Interviewer: What is the target, and which part of it are we looking at?

Designer: It is a Zf-3CxxC domain-containing protein from Araneoidea, a group of spiders. The site consists of a short stretch of strand and neighboring cysteine-containing loops.

Interviewer: Here is the target sequence: MASPPPRIVHSENVSGLINTMMSRHQLRPSDIKKERRAFVVHGRGEFCCNFCPNSWESFYSWIQVDLKDQRIVYRWKMKCKLCYLNPRHIGVEPTFDVEETEKMIEKAIYS

The starting binder is this nanobody: QVQLQESGGGLVQAGGSLRLSCAASGNTSNIDVMGWYRQAPGKEREFVAGINRKGLTIYADSVKGRFTISRDNAKNTVYLQMNSLKPEDTAVYYCAVLEDRDGDYPYLTLYWGQGTQVTVSS

In silico complex, binder last:
């Protein structure tokens, strides 16, 4: 019997997770300096094309995490390889399960 | 290196059909997406149809319902069945394949065929 799919962290839920992870490492937003607050990290992301049924995984899915504002400020898009030949396709953003999101936040904390 | 050979073009009356073929040869182990573009005189090359290794397809709106893309993975060959042809389908049709080494973006290489002429007379 197949396992249920892992939970996917949506952007509106990310701030709570960043706060939780920072608290585990005894960090508060007030501890983050204004000039060193946002970090580019990568992890295993899942992509679902919005033009065709294709989906794929990439271990080099990049995000920028702002620890002071406790949010993801940017997600790097990746183009669907099936739609790559179609010039109207601009790419899609990754989604991450909870475990991978926590790993990436931890990478940002120790940056 | 991947080499592409198109065939199946020609002259056909409006409402007719043609079947294009494109065989890939050389180092074909990393071919994922195969597809077709076309270029009419004085216009930019435009996307027609694509198919991945798993058989998922995508079509330009102008050809949906009239054209069918398919592939034979064992032969590394992609086909385009073109039905209900119109004069505006007249173009040079190019085979295209996307080589994807290791799934990383910097290793995507697009190969083009030489093209085959399709002419649809009224």
């Amino acid at each position: 019997m197949a396992s249920p799919p892992p939970r996917i962290v949506h952007s509106e839920n990310v701030s709570g997770l960043i706060n939780t992870m920072m608290s585990r490492h005894q960090l508060r937003p007030s501890d983050i300096k204004k000039e060193r607050r946002a970090f580019v990290v990568h992890g295993r992301g899942e992509f679902c094309c919005n033009f065709c049924p294709n989906s794929w995984e990439s271990f080099y899915s990049w995000i920028q995490v702002d620890l002071k504002d406790q949010r993801i400020v940017y997600r790097w898009k990746m183009k669907c390889k099936l739609c790559y030949l179609n010039p109207r396709h601009i790419g899609v953003e990754p989604t991450f399960d909870v475990e991978e999101t926590e790993k990436m936040i931890e990478k940002a904390i120790y940056s | 290196q991947v080499q592409l050979q198109e065939s199946g073009g020609g002259l056909v009356q409006a409402g007719g059909s043609l079947r294009l073929s494109c065989a890939a040869s050389g180092n074909t182990s990393n071919i994922d997406v195969m597809g077709w573009y076309r270029q009419a005189p004085g216009k930019e090359r435009e996307f027609v149809a694509g198919i991945n290794r798993k058989g998922l397809t995508i079509y330009a709106d102008s050809v949906k319902g009239r054209f069918t893309i398919s592939r034979d993975n064992a032969k590394n060959t992609v086909y385009l069945q073109m039905n209900s042809l119109k004069p505006e389908d007249t173009a040079v049709y190019y085979c295209a394949v996307l080589e994807d080494r290791d799934g990383d973006y910097p290793y995507l290489t697009l190969y083009w065929g030489q093209g085959t002429q399709v002419t649809v007379s009224s």

How should we read the comparisons?

Designer: All structures and binding effects are computed, with no experimental test behind them. Each mutant is compared with the parent, meaning the best design so far. Substitutions are always in the binder, and numbering runs sequentially along each chain, without an antibody scheme.

Interviewer: What does V33M+G50R do?

Designer: It gives a predicted loss. Both side chains grow, in CDR1 and CDR2 respectively, and arginine adds a positive charge. Neither the starting design nor the mutant can be placed reliably on the target, so contacts offer no explanation.

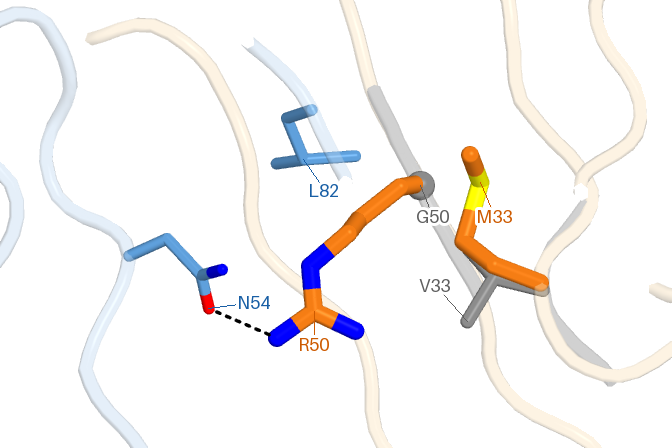
V33M+G50R near target N54 and L82, with the old binder laid onto the new pose, old side chains in gray, new ones in orange and target residues in blue. Throughout, dashed lines are the polar contacts of just the one model drawn; a bond that most other predictions lack is treated as absent in the text.

Interviewer: And L56F, in CDR2?

Designer: Predicted affinity is lower. An aromatic ring replaces a branched hydrophobic side chain, but the binding geometry is too uncertain to say why that matters. L56 stays.

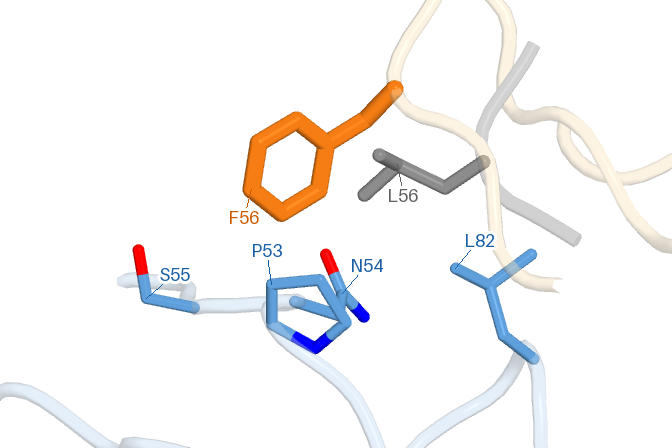
L56F with target P53, N54, S55 and L82.

Interviewer: What about L98Q+D100S, in CDR3?

Designer: The pair is predicted to be deleterious. It makes one position polar and removes a negative charge from the other. With no dependable pose, I cannot assign the loss to either.

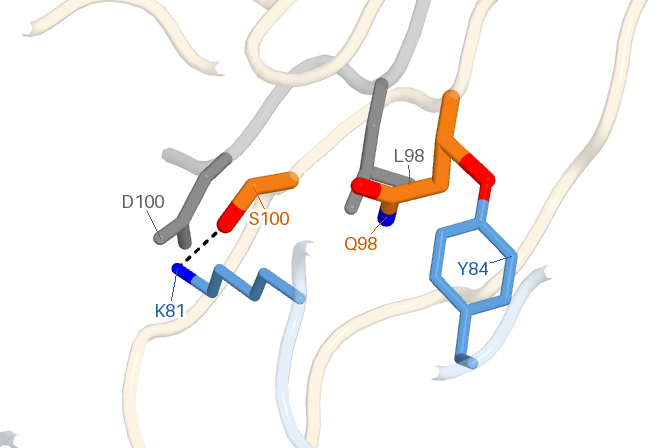
L98Q+D100S with target K81 and Y84.

Interviewer: How does N52Q+L98F fare?

Designer: This is also a predicted loss. It lengthens an amide in CDR2 and adds a ring in CDR3, but their effects are inseparable and the placement remains unresolved.

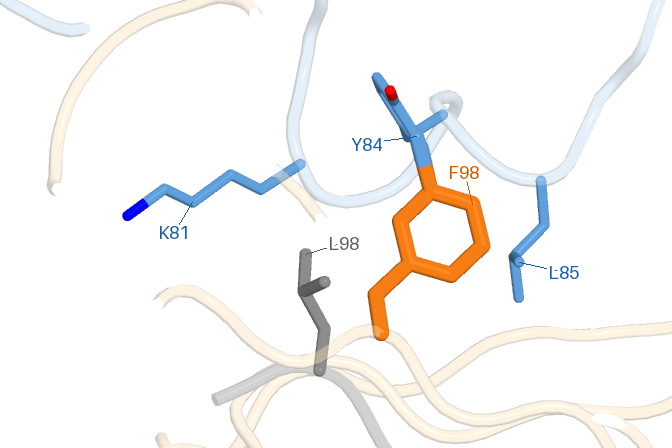
L98F with target K81, Y84 and L85.

Interviewer: What happens with G103A?

Designer: It is predicted to be neutral. Alanine adds a methyl group and generally restricts the backbone, but this CDR3 substitution brings no clear binding mode. The parent keeps glycine.

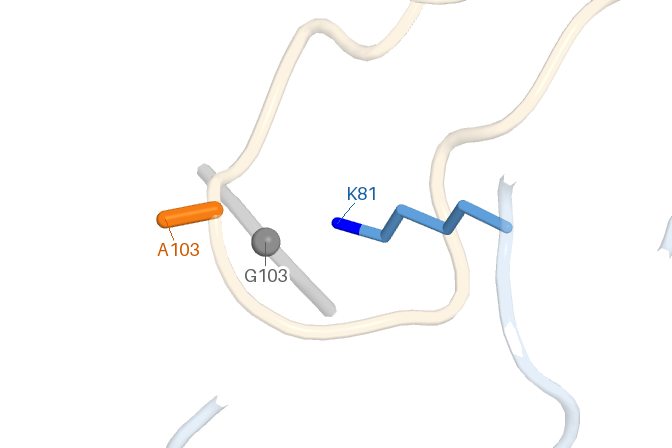
G103A with target K81.

Interviewer: And V33L by itself?

Designer: Predicted affinity falls. Leucine keeps this CDR1 position hydrophobic while changing its size and branching, so shape may matter here, though there are no trustworthy contacts to check.

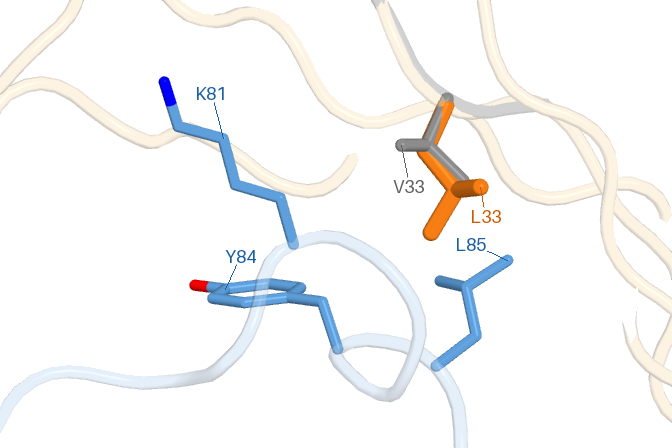
V33L with target K81, Y84 and L85, the old binder laid onto the new pose.

Interviewer: What does I58S do in CDR2?

Designer: Predicted affinity is essentially unchanged, and the substitution is not kept. The pose is still uncertain, but the position appears to tolerate a small polar side chain.

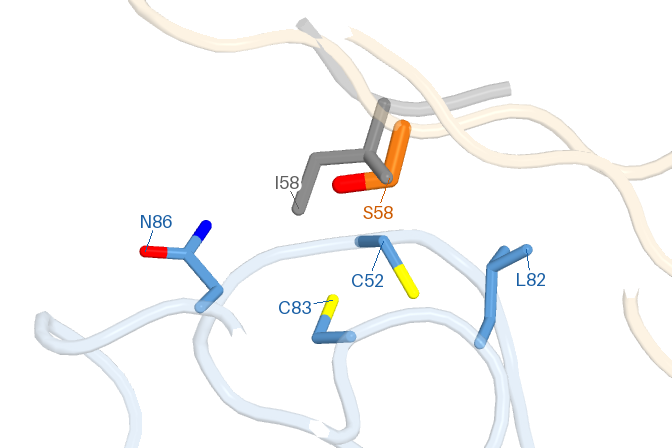
I58S with target C52, L82, C83 and N86.

Interviewer: And I58F at the same position?

Designer: That one is predicted to be deleterious. Set beside serine, it suggests that extra bulk is less welcome here than polarity, an inference with no reliable structure to support it.

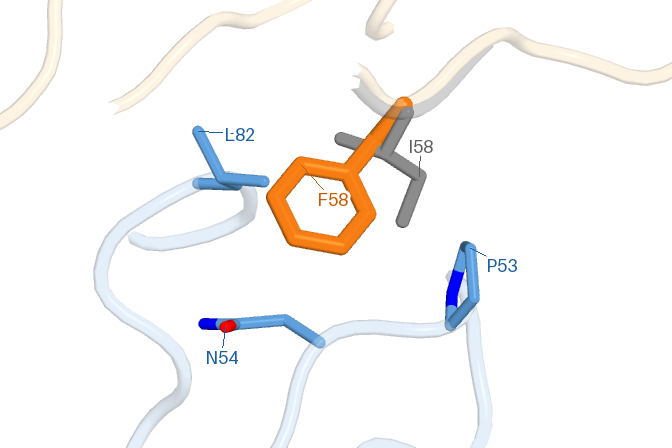
I58F with target P53, N54 and L82, the old binder laid onto the new pose.

Interviewer: What about L98E?

Designer: It brings a predicted loss, so the starting design is still the parent. The contacts remain unknown. All three mutants that replace L98 fare worse, consistent with a preference for leucine, although only this one isolates the position.

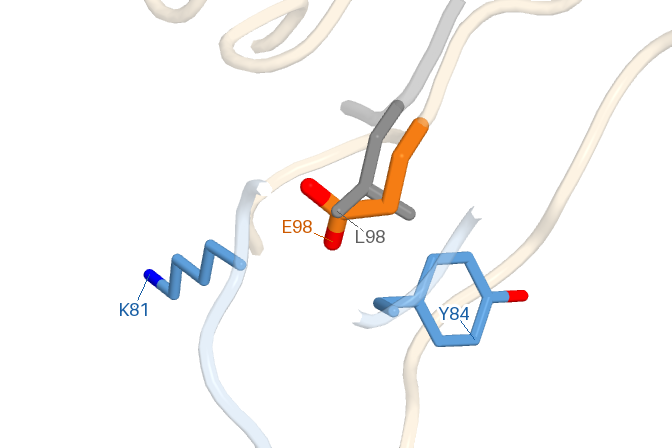
L98E with target K81 and Y84.

Interviewer: How does I58T+P106R compare?

Designer: It gives a predicted gain and becomes the parent. The binder now adopts a credible pose, with its T58 against target L82 and its R106, in CDR3, against target Y60.

Threonine is compact yet keeps a methyl group for packing. Arginine offers a long side chain that can lie along an aromatic ring, and replacing proline also frees the backbone. Either substitution, or both, could be responsible.

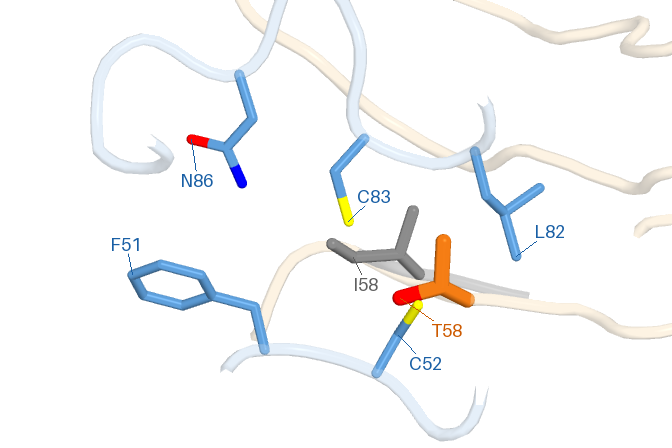
I58T with target F51, C52, L82, C83 and N86.

Interviewer: On that parent, what does G50P do?

Designer: Predicted affinity is higher, and P50 is carried forward. Glycine at this CDR2 position only grazes target L82, whereas proline packs against it. Binder T58 also gains a contact with target C52. The proline ring probably supplies nonpolar surface that suits the leucine, and its rigidity may help to hold the loop in place.

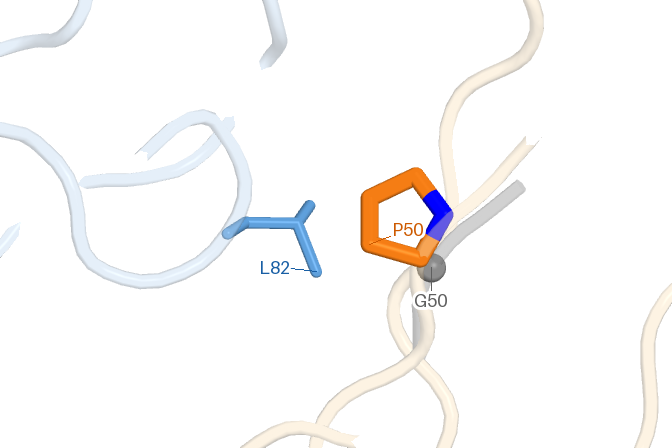
G50P with target L82.

Interviewer: What about P50G+R106Y?

Designer: The result is a large predicted loss. Restoring glycine gives up most of that position's contact with target L82. Binder Y106 still meets target Y60, and binder Y105 gains packing with target K79, but binder D104 loses its packing with Y60. Since proline alone outperforms glycine, its removal probably explains part of the loss. The share due to tyrosine is unknown.

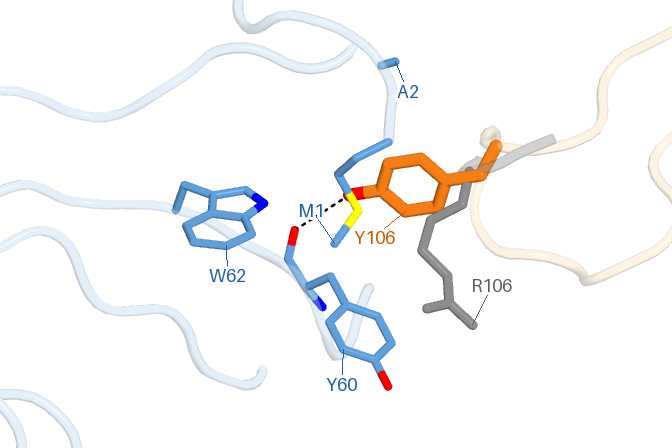
R106Y with target M1, A2, Y60 and W62.

Interviewer: And P50D?

Designer: It is predicted to be strongly deleterious. The parent's P50 rests against target L82, while the mutant no longer has a well-defined pose at all. Burying a carboxylate beside a leucine is generally costly, so this fits a need for compact nonpolar packing at binder position 50.

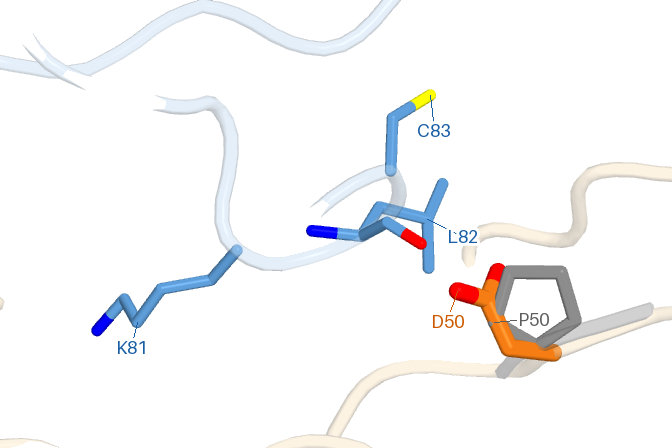
P50D with target K81, L82 and C83, the mutant laid onto the parent's pose.

Interviewer: What does L108Y do in CDR3?

Designer: Predicted affinity is much lower. Leucine packs against target Y84, and tyrosine keeps that contact while adding a hydrogen bond to it. Elsewhere, however, packing is lost between binder T58 and target L82, and between binder D104 and target Y60. The larger ring may shift the binder, at a cost that one new hydrogen bond cannot repay.

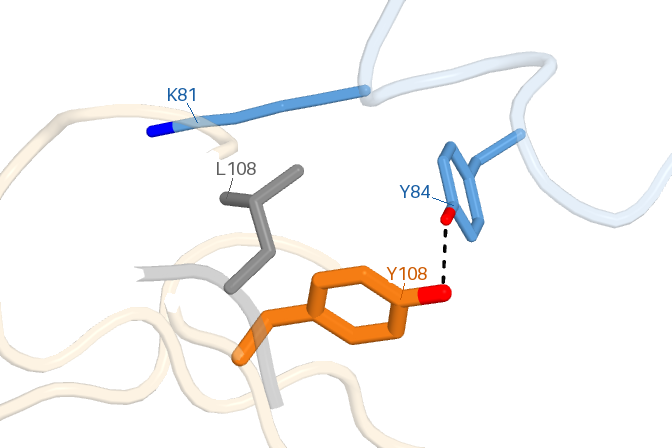
L108Y with target K81 and Y84.

Interviewer: How about D100N?

Designer: That is a predicted loss. Binder D100 packs against target K81 and forms a salt bridge with it, while asparagine makes only marginal contact. The contact between binder T58 and target L82 also disappears. Because aspartate and asparagine are nearly the same size, the missing negative charge is the likely cause.

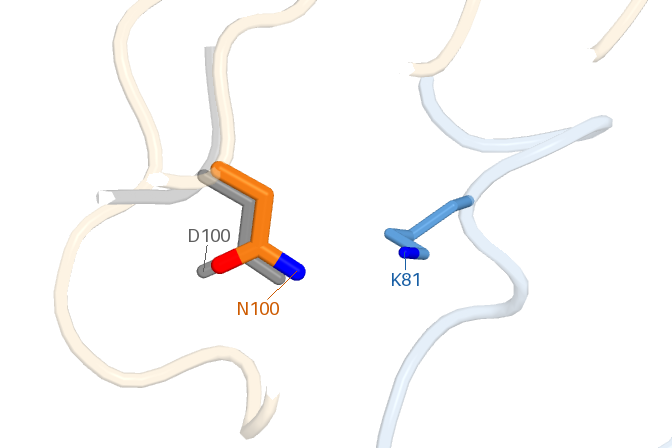
D100N with target K81.

Interviewer: What happens with D104Y+R106I?

Designer: Together they are predicted to be deleterious. In the parent, D104 hydrogen-bonds to target S58 and the backbone of target F59, and packs against S58 and Y60. Binder R106 also lies against target Y60. Neither replacement holds a consistent contact, and binder T58 loses target L82. This patch seems to need well-placed polar groups more than hydrophobic bulk, though the two substitutions cannot be judged separately.

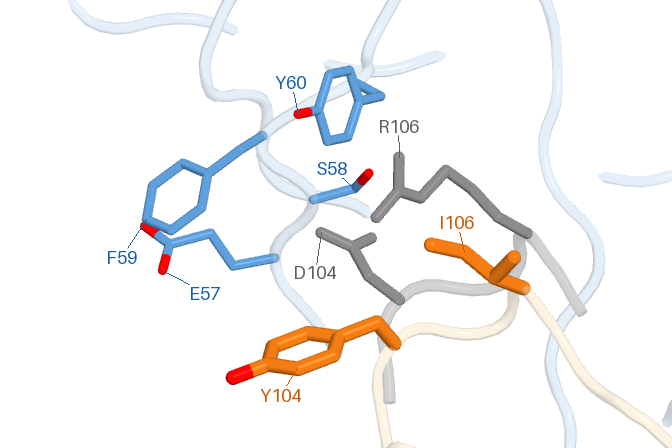
D104Y+R106I with target E57, S58, F59 and Y60.

Interviewer: And L56G?

Designer: Predicted affinity drops, so the parent is unchanged. Binder L56 sits against target N54 and L82, but glycine scarcely reaches L82, and binder T58 loses its contact there too. Removing the side chain probably leaves that surface poorly covered. Phenylalanine also fares worse in the starting design, which suggests that leucine's shape matters as well as its size.

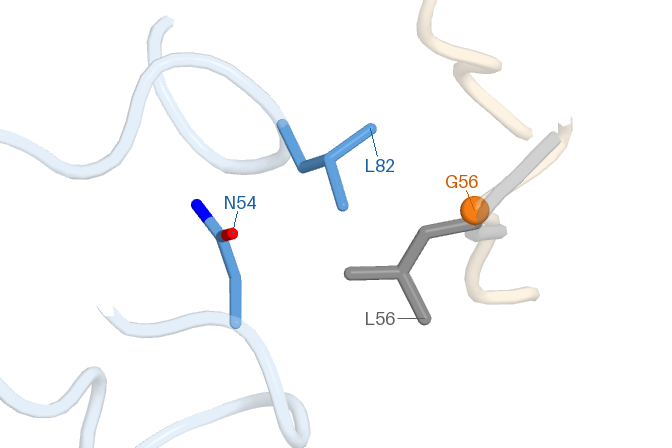
L56G with target N54 and L82.

Interviewer: What does D32E do in CDR1?

Designer: It is predicted to be beneficial, and this mutant becomes the parent. D32 forms a salt bridge with target K81, yet the longer E32 has no persistent target contact. Instead, the backbone of binder G103 gains a hydrogen bond to K81, and binder Y105 packs against target K79. Releasing the lysine may let CDR3 settle around it, but that indirect route is an inference.

Binder T58 loses target L82 here too, so losing that contact is unlikely to explain the earlier setbacks by itself.

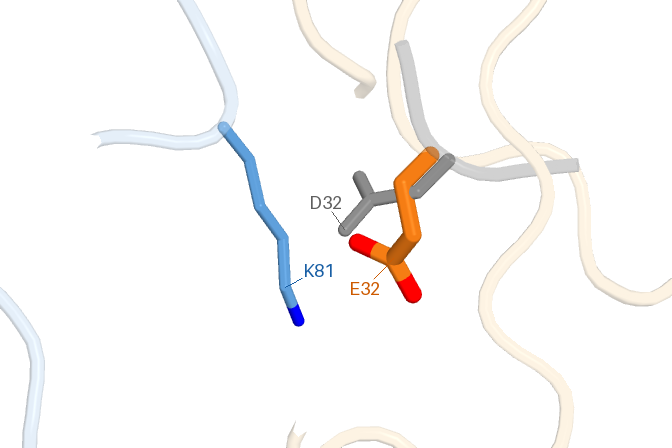
D32E with target K81.

Interviewer: Which design is best overall?

Designer: The one carrying D32E+G50P+I58T+P106R. It shows a large predicted gain over the start, with moderate confidence in its modeled interface.

Its sequence is: QVQLQESGGGLVQAGGSLRLSCAASGNTSNIEVMGWYRQAPGKEREFVAPINRKGLTTYADSVKGRFTISRDNAKNTVYLQMNSLKPEDTAVYYCAVLEDRDGDYRYLTLYWGQGTQVTVSS

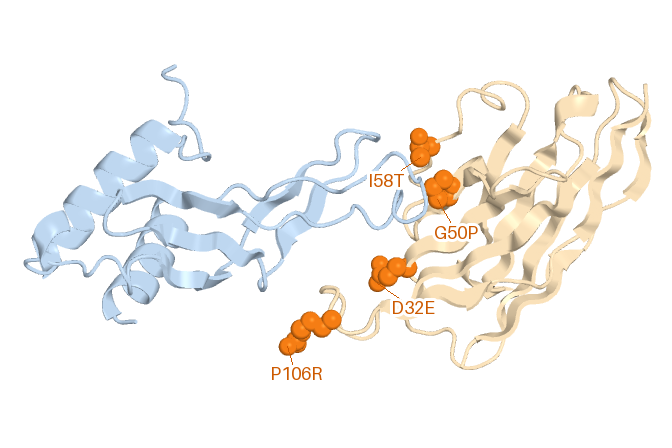
The whole final complex, with the target in pale blue, the binder in pale orange and side chains that differ from the start as orange spheres.

Interviewer: So what does this target want from a binder?

Designer: The predictions favor close nonpolar packing around target L82, supplied by binder V33, P50 and L56. The neighboring target K81 calls for both charge and packing. Binder D100 provides the salt bridge, the G103 backbone accepts a hydrogen bond, and V33, L98 and Y105 lie against the lysine.

Around the target's strand, the predictions favor side chains that both pack and hydrogen-bond. Binder D104 engages target S58, F59 and Y60, while binder R106 packs against and hydrogen-bonds to Y60. Binder Y105 contacts target W56, M78 and K79, with hydrogen bonds to W56 and the K79 backbone.

Hydrophobic side chains complete the interface. Binder L98 and L108 meet target Y84, binder Y37, L110 and W112 surround target L85, and binder F47 touches target N86. Some of these roles, including those of Y105 and the framework aromatics, rest on the modeled structure alone.

The predictions also favor keeping binder E32 and the T58 and R106 pair, even though E32 and T58 make no steady contact in the final complex. They argue against an acid at binder positions 50 or 98, glycine at 50 or 56, removing the charge at 100, replacing D104 and R106 together with hydrophobic residues, and extra bulk at 33, 56, 58 or 108.